Side-chain swaps in an antibody Fv against a Paraburkholderia OB-fold protein

The target, from a Paraburkholderia OB-fold nucleic acid binding domain-containing protein: MIVLSSDEVVLRLEHIAREEGRHTFISGRLRVDAEYVGDMGQVYFRVNGVGALRNAVIRAIDEARLNQTMMV

The starting Fv: VH: EVQLVESGGGLVQPGGSLRLSCAASGFTFSDYSMNWVRQAPGKGLEWVANIKAYNGRKYYVDSVRGRFTISRDNAKNSLYLQMNSLRAEDTAVYYCARRYITEKSDHFYDSFYWGQGTLVTVSS VL: DIQMTQSPSTLSASVGDRVTITCRASQSIIIDLAWYQQKPRKAPKLLIYKASSLESGVPSRFSGSGSGTEFTLTISSLQPDDFATYYCQQYLKSPWTFGGGTKVEIK

Co-folded model of the target and the binder:
Amino acid sequence: MIVLSSDEVVLRLEHIAREEGRHTFISGRLRVDAEYVGDMGQVYFRVNGVGALRNAVIRAIDEARLNQTMMV
Amino acid sequence: EVQLVESGGGLVQPGGSLRLSCAASGFTFSDYSMNWVRQAPGKGLEWVANIKAYNGRKYYVDSVRGRFTISRDNAKNSLYLQMNSLRAEDTAVYYCARRYITEKSDHFYDSFYWGQGTLVTVSS
Amino acid sequence: DIQMTQSPSTLSASVGDRVTITCRASQSIIIDLAWYQQKPRKAPKLLIYKASSLESGVPSRFSGSGSGTEFTLTISSLQPDDFATYYCQQYLKSPWTFGGGTKVEIK
């Protein structure tokens, strides 16, 4: 299976939200919601229900993936 | 069980008008953005227009902007394409199409559903 | 707009051959690429989505690979039913754009 980088996941979330109004990425306990809002053409993110900027979302995905990888 | 059925194609003279319909069944029509895609005889596929479910905004390929209008009637589960000022290069089979994405996992599902198409011929 | 370049435009092969069709995007489409099979006077039939995921009911001899800008469709052992034209499509962003098609002819 193809594994996307965290930046690619966020970029894809932005594109899908712009096309469909919203989209969600889930990794373990992490939930990222992307929502296209208003005529200004902006996509807003929530990490587990809390608003977050793009770079914070990337870091949250990186952290969630690292935590899953370190579980044995 | 998803079905998309196009109708309204036919022969029309250059400069004329035609209205295509797409009847949808087997899904909650109002939840999905809808697309028109066309294929000229012996040619490849070209996206024509899209109408978004979430805000109703309409988008067009440059070659049809100002001449074609996409619209929908959610109560009738129907998608429309009003084609005005038709040109010979608009001759094509016209398909309605829908993308489907689930949002519930790291491994989201994509799919696409297409109708059988309706032929539009623009000829003197 | 994202331009999709597909090659070859025509391909001749014998039953049982391994067939590879390639598709290149003018900019990254991540993995949002679909492959379609189209037979004369029929609507396109989805074979592959997300670059490598097989649509339900599609024979396992079909496979897809790639990410970013370079993608391939492979038919591991060509069958008579595989005579058709094949198209790639990016769907990451509007407008959807398609490759020019590959007509597969059976010798």

Antibody residues are marked HC (heavy chain) or LC (light chain) and numbered sequentially along each chain. Unmarked residues belong to the target.

The site centers on a helical stretch from Glu8 to Glu20, with neighboring loops and a strand from His23 to Ser27. At the start, HC Asp110 and LC Asp32 form salt bridges with Arg12, HC Lys52 pairs with Glu19, and HC Asp106 rests against Phe25. All structures and binding changes here are computed predictions, not laboratory observations. Each variant is built on and compared with the working design, the best so far.

Does HC Lys52Asn affect how the antibody binds the target? It seems to: predicted binding weakens. The CDR-H2 lysine gives up its salt bridge with Glu19, while asparagine hydrogen-bonds to that residue's backbone and leans on Glu20. HC Tyr54 also shifts its hydrogen bond from the Arg18 backbone to Glu35. These neutral contacts apparently cannot replace the charge pair, so lysine stays.

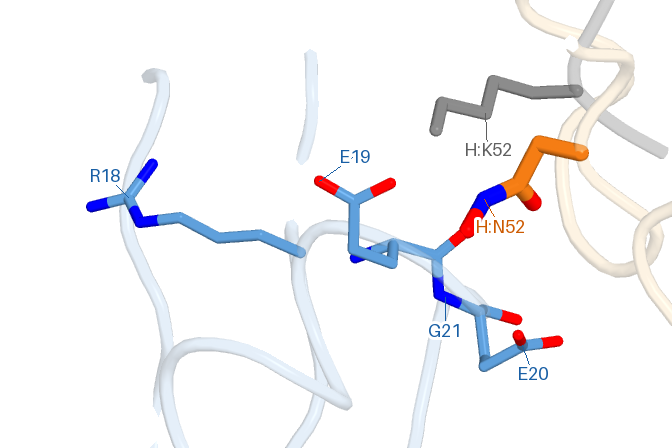
HC Lys52Asn near target Arg18 to Gly21, with the old side chain gray, the new one orange and target residues blue. Throughout, dashed lines are the polar contacts of just the one model drawn; the text goes by what most predictions agree on, which may be fewer bonds.

Is the LC Lys50Glu variant going to bind worse? No, about equally in the model. The CDR-L2 lysine has no lasting target contact, whereas glutamate forms a salt bridge with Arg12. That arginine already has acidic partners, so another may add little. The swap is not kept.

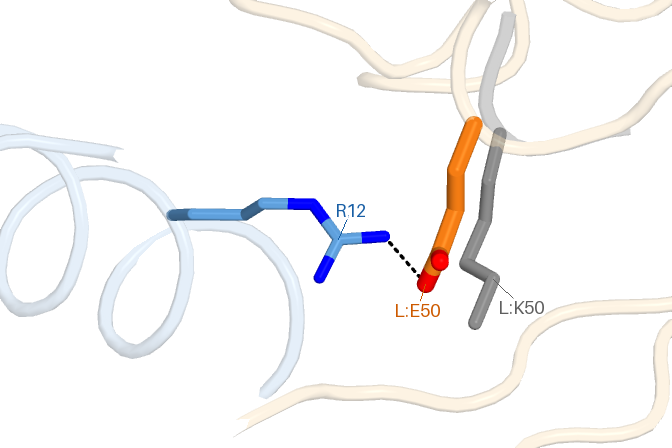
LC Lys50Glu with target Arg12.

In the model, does HC Glu103Ser tighten or loosen the complex? It tightens it. Glutamate at this CDR-H3 position only grazes His23 and Thr24, but serine hydrogen-bonds to His23 and nestles against it and Phe25. Elsewhere, HC Arg99 leaves the like-charged Arg12 for a salt bridge with Glu20, and HC Phe108 reaches Leu13 and Ile16. A short polar side chain probably lets the whole loop settle better. Serine joins the working design.

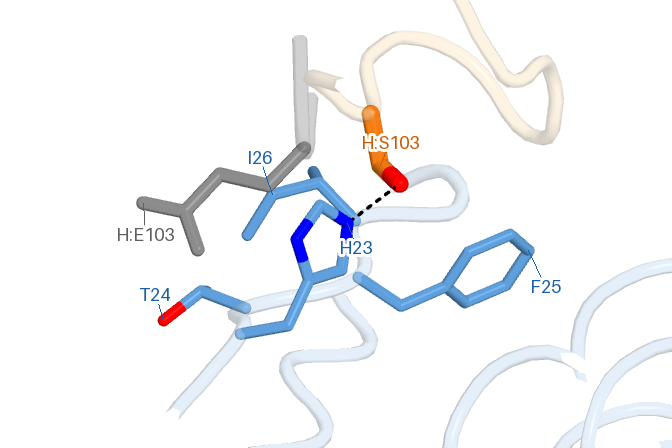
HC Glu103Ser beside target His23 to Ile26, with the old binder laid onto the new pose.

Do HC Ser103Gln and HC Ser105Asn together affect binding? They seem to: modelled binding weakens. Glutamine loses serine's hold on His23 and Phe25, and HC position 105, further along CDR-H3, loses its backbone hydrogen bond with Ile26. HC Arg99 moves from Glu20 back toward Arg12. The longer glutamine may unseat the loop, though this variant cannot separate the swaps. Both are dropped.

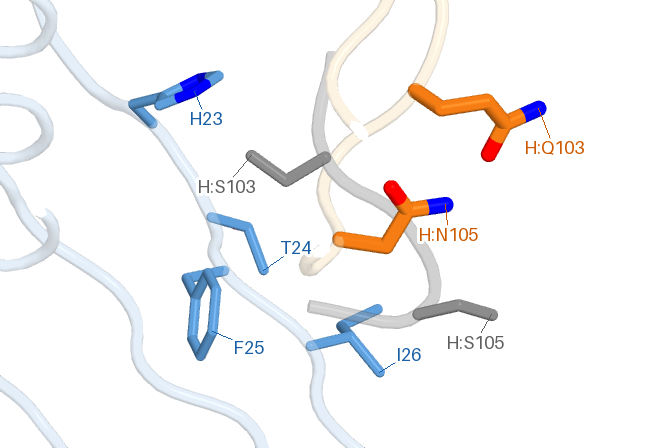
HC Ser103Gln and HC Ser105Asn along target His23 to Ile26.

Will a variant with HC Ser103Ala and LC Ser52Gly bind worse? Yes, it is predicted to. Alanine lacks the hydroxyl that bonds to His23 and only skims the strand, while glycine in CDR-L2 loses faint contact with Met1 and Ile2. The missing hydrogen bond is a plausible cause, but neither swap is tested alone. Both serines stay.

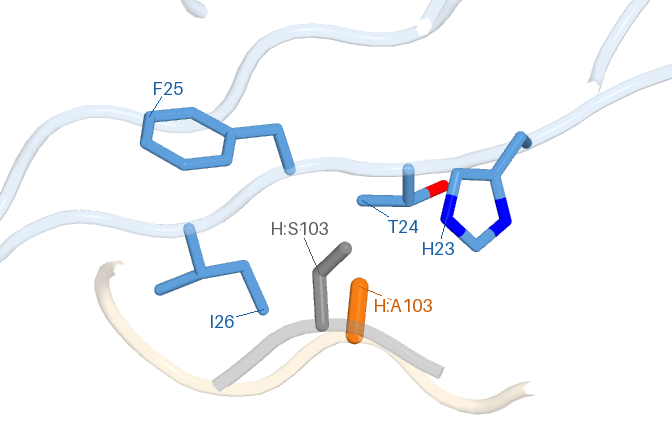
HC Ser103Ala beside target His23 to Ile26.

Do HC Tyr54Phe and LC Ile30Lys tighten or loosen the computed complex? They loosen it. Phenylalanine remains against Gly21 and Tyr36 but cannot make tyrosine's hydrogen bond to the Arg18 backbone. In CDR-L1, lysine gives up isoleucine's fit against Glu8, Leu11 and Arg12. HC Asp106 also loses contacts along the strand. Either swap could be responsible, and neither is kept.

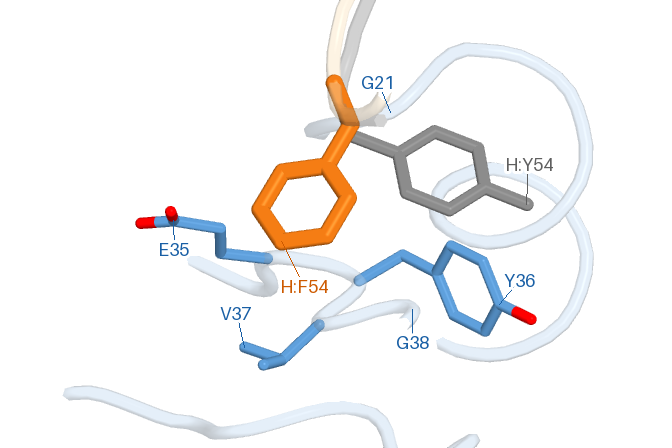
HC Tyr54Phe near target Gly21, Glu35 and Tyr36, with the old binder laid onto the new pose.

Does HC Ser33Asp make a difference? It seems to: predicted binding weakens. The CDR-H1 serine brushes Glu19, and aspartate brings a negative charge near both Glu19 and Glu20, which probably repel it. HC Tyr54 also loses its bond to Arg18 and its contact with Tyr36. The swap is discarded.

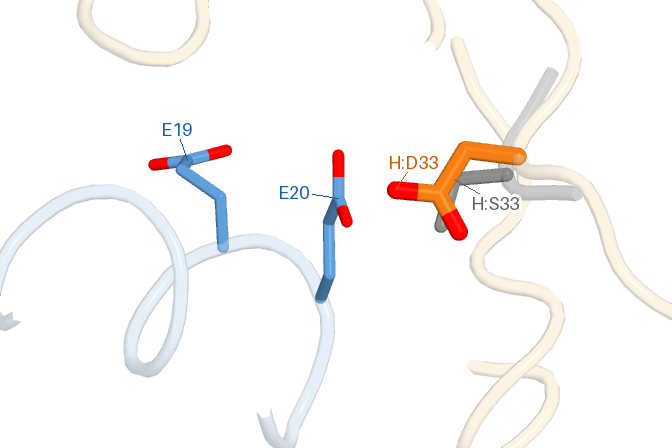
HC Ser33Asp with target Glu19 and Glu20.

Is the variant carrying HC Arg99Met and LC Tyr91Phe going to bind worse? Yes, far worse in the model. Uncharged methionine loses arginine's salt bridge with Glu20 and contact with Glu19, while the CDR-L3 swap removes only a glancing contact with Arg12. HC Ile101 and HC Ser103 lose contacts with His23 too, suggesting a wider disturbance of CDR-H3. Neither swap carries forward.

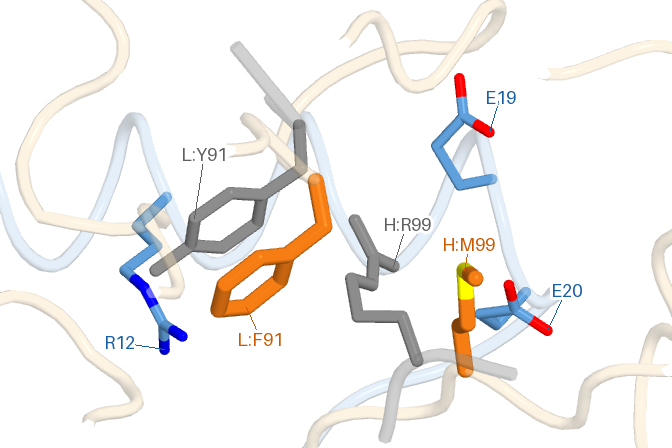
HC Arg99Met and LC Tyr91Phe with target Arg12, Glu19 and Glu20.

In the model, do HC Ser33Ala and HC Ser105Asn tighten or loosen the complex? They tighten it. Like the serines they replace, alanine brushes Glu19 and asparagine bonds backbone to backbone with Ile26. A salt bridge appears between HC Arg57 and Asp39, but the swapped residues' own contacts do not explain the gain. Both enter the working design, which hints that glutamine was the trouble in the earlier pairing with HC Ser105Asn.

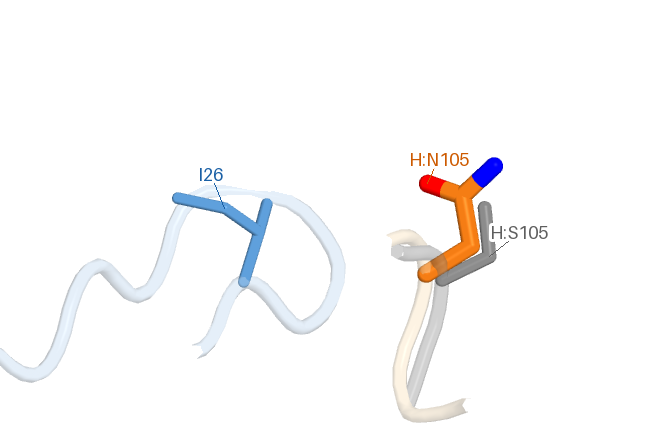
HC Ser105Asn with target Ile26.

Does HC Asp106Gly affect predicted binding? It doesn't appear to. This CDR-H3 aspartate lies against Phe25, hydrogen-bonds to Ser27 and forms a salt bridge with Arg65. Glycine retains only the backbone bond with Ile26, so the side chain may contribute less than its contacts suggest. The working design keeps aspartate.

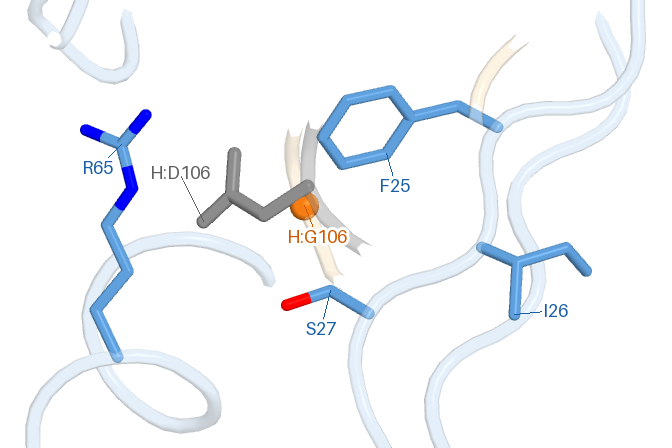
HC Asp106Gly with target Phe25, Ile26, Ser27 and Arg65.

Will the HC Thr102Asp variant bind worse? Yes, according to the prediction. Threonine in CDR-H3 lightly touches His23, aspartate finds no stable partner, and HC Asp106 slips off Phe25. An unpaired charge may be costly here, though these small contact changes leave the cause unclear. Threonine stays.

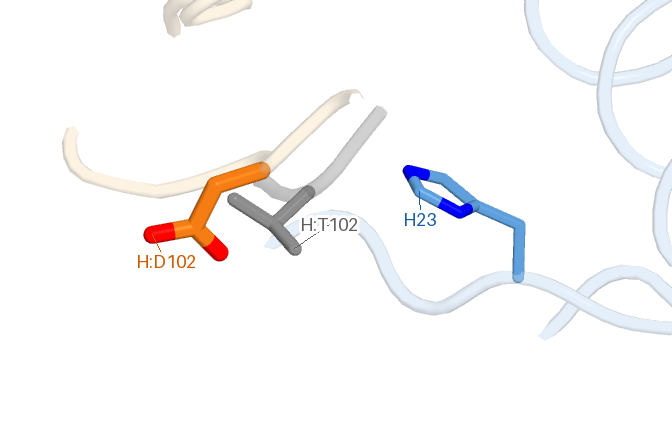
HC Thr102Asp with target His23.

Does HC His107Tyr tighten or loosen the modelled complex? It tightens it. Histidine in CDR-H3 only skims Met1 and Phe25, whereas the larger tyrosine ring settles against Met1. Aromatic rings suit methionine, and this may outweigh the losses elsewhere, including the HC Arg57 salt bridge with Asp39 and the HC Asp106 bond to Ser27. Tyrosine is carried forward.

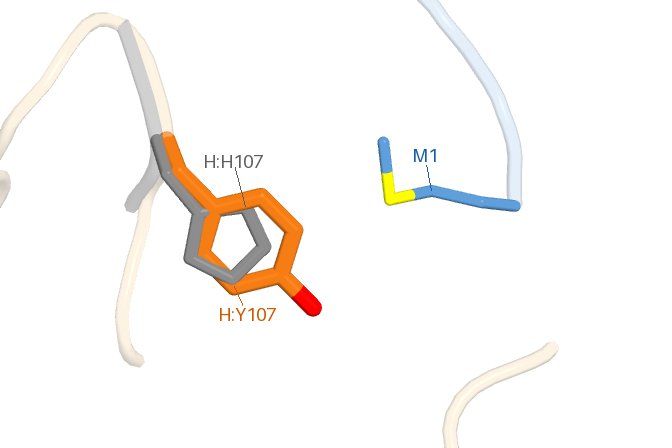
HC His107Tyr with target Met1.

Does HC Lys52Asn affect binding in the current working design? It seems to: predicted binding weakens sharply. Asparagine trades the Glu19 salt bridge for contacts with Glu20 and Gly21 and a hydrogen bond to the Arg18 backbone, while HC Tyr54 loses its own bond there. The charge pair again looks hard to replace, and lysine remains.

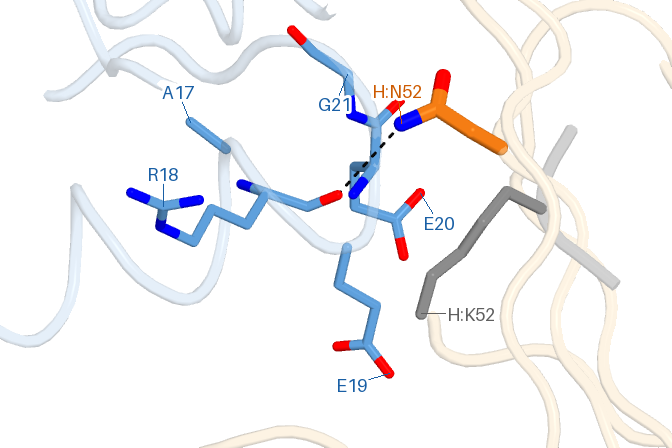
HC Lys52Asn near target Ala17 to Gly21.

Is the LC Ile30Leu variant going to bind worse? No, about equally in the model. Leucine keeps the contacts with Glu8, Leu11 and Arg12 but misses Leu4. The patch seems to accept either branched hydrophobic side chain, and isoleucine is retained.

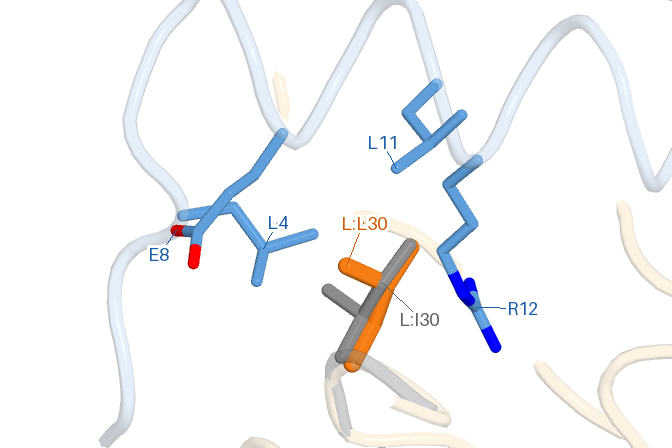
LC Ile30Leu with target Leu4, Glu8, Leu11 and Arg12.

Does LC Ser94Asp tighten or loosen the complex? Neither; predicted binding is about the same. The CDR-L3 serine now only grazes Glu19. Aspartate puts a like charge nearby, and HC Lys52 fits less closely against Glu19 but keeps its salt bridge, perhaps offsetting the repulsion. The swap is not adopted.

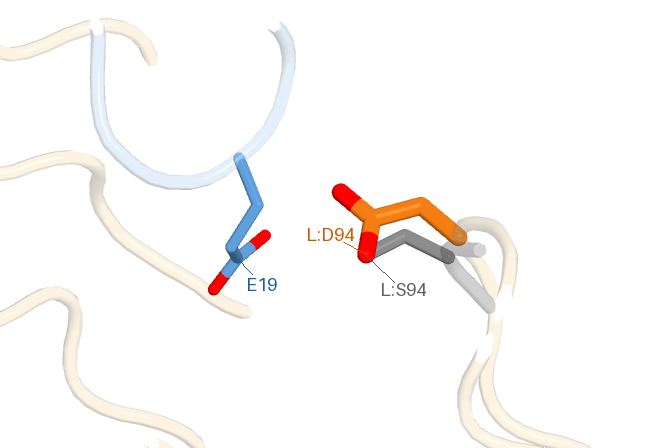
LC Ser94Asp with target Glu19.

Does HC Arg99Gln change how the antibody binds? It seems to: computed binding weakens. Arginine lies along Glu19 and pairs with Glu20, whereas neutral glutamine scarcely reaches Glu20. Taken with the methionine variant, this suggests that the positive charge matters. Arginine stays.

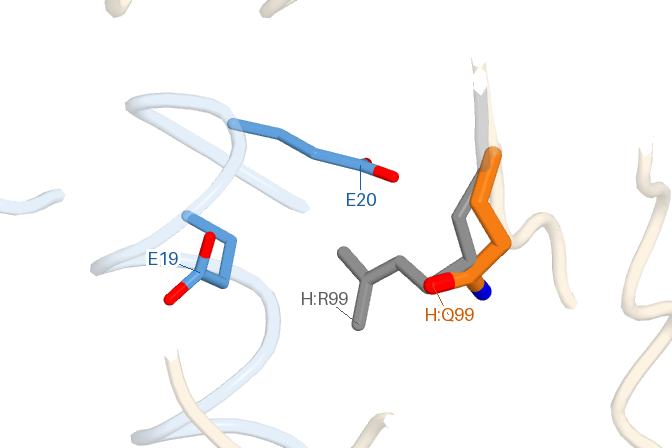
HC Arg99Gln with target Glu19 and Glu20.

Will the LC Ile31Phe variant bind worse? Yes, far worse by prediction. Phenylalanine in CDR-L1 keeps isoleucine's contacts with Ile2 and Leu4 and adds Arg12. Across the interface, however, HC Arg99 loses Glu19 and Glu20, and HC Tyr100 leaves Glu20. The bulky ring may shift the antibody on its target, and the swap is dropped.

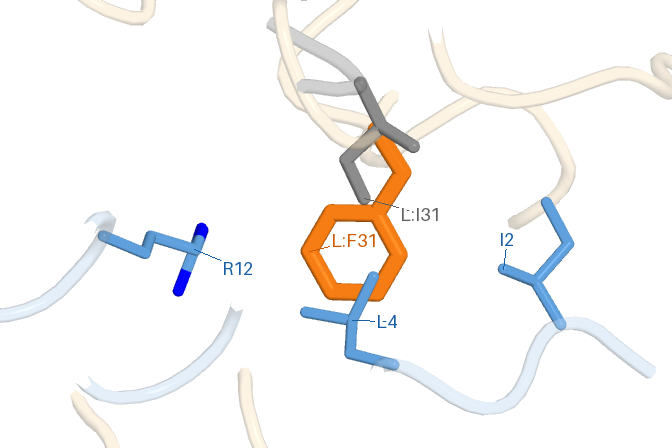
LC Ile31Phe with target Ile2, Leu4 and Arg12.

The best design overall carries HC Ser33Ala, HC Glu103Ser, HC Ser105Asn and HC His107Tyr. It is predicted to bind far better than the start, and its interface is modelled with confidence.

The final Fv: VH: EVQLVESGGGLVQPGGSLRLSCAASGFTFSDYAMNWVRQAPGKGLEWVANIKAYNGRKYYVDSVRGRFTISRDNAKNSLYLQMNSLRAEDTAVYYCARRYITSKNDYFYDSFYWGQGTLVTVSS VL: DIQMTQSPSTLSASVGDRVTITCRASQSIIIDLAWYQQKPRKAPKLLIYKASSLESGVPSRFSGSGSGTEFTLTISSLQPDDFATYYCQQYLKSPWTFGGGTKVEIK

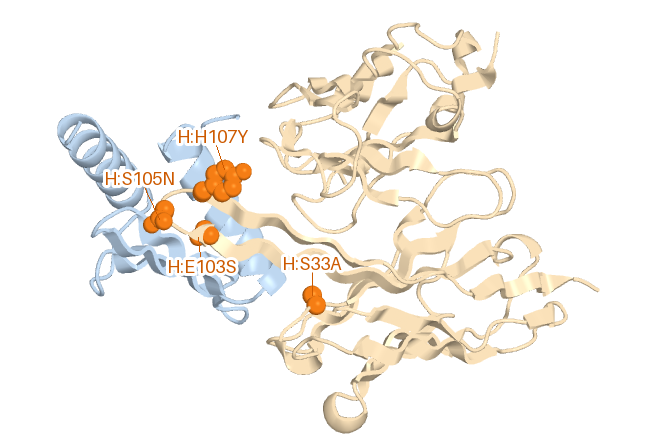
The whole final complex, with the target pale blue, the binder pale orange and side chains that differ from the start as orange spheres.

Against this target, the predictions favor matching the helix's charges: HC Lys52 for Glu19, HC Arg99 for Glu20, and HC Asp110 and LC Asp32 for Arg12. Hydrophobic contacts accompany these pairs. HC Phe108 lies between helix and strand, branched side chains at LC positions 30 and 31 cover the area around Leu4, and HC Tyr107 meets Met1. Hydrogen bonds come from HC Tyr54 at the Arg18 backbone, the small hydroxyl side chain of HC Ser103 at His23, and the CDR-H3 backbone at Ile26.

The predictions disfavor neutral replacements at HC positions 52 and 99, aspartate at HC positions 33 and 102, long side chains at HC position 103, and a bulky ring at LC position 31. They reward a new contact only when the rest of the interface stays largely in place.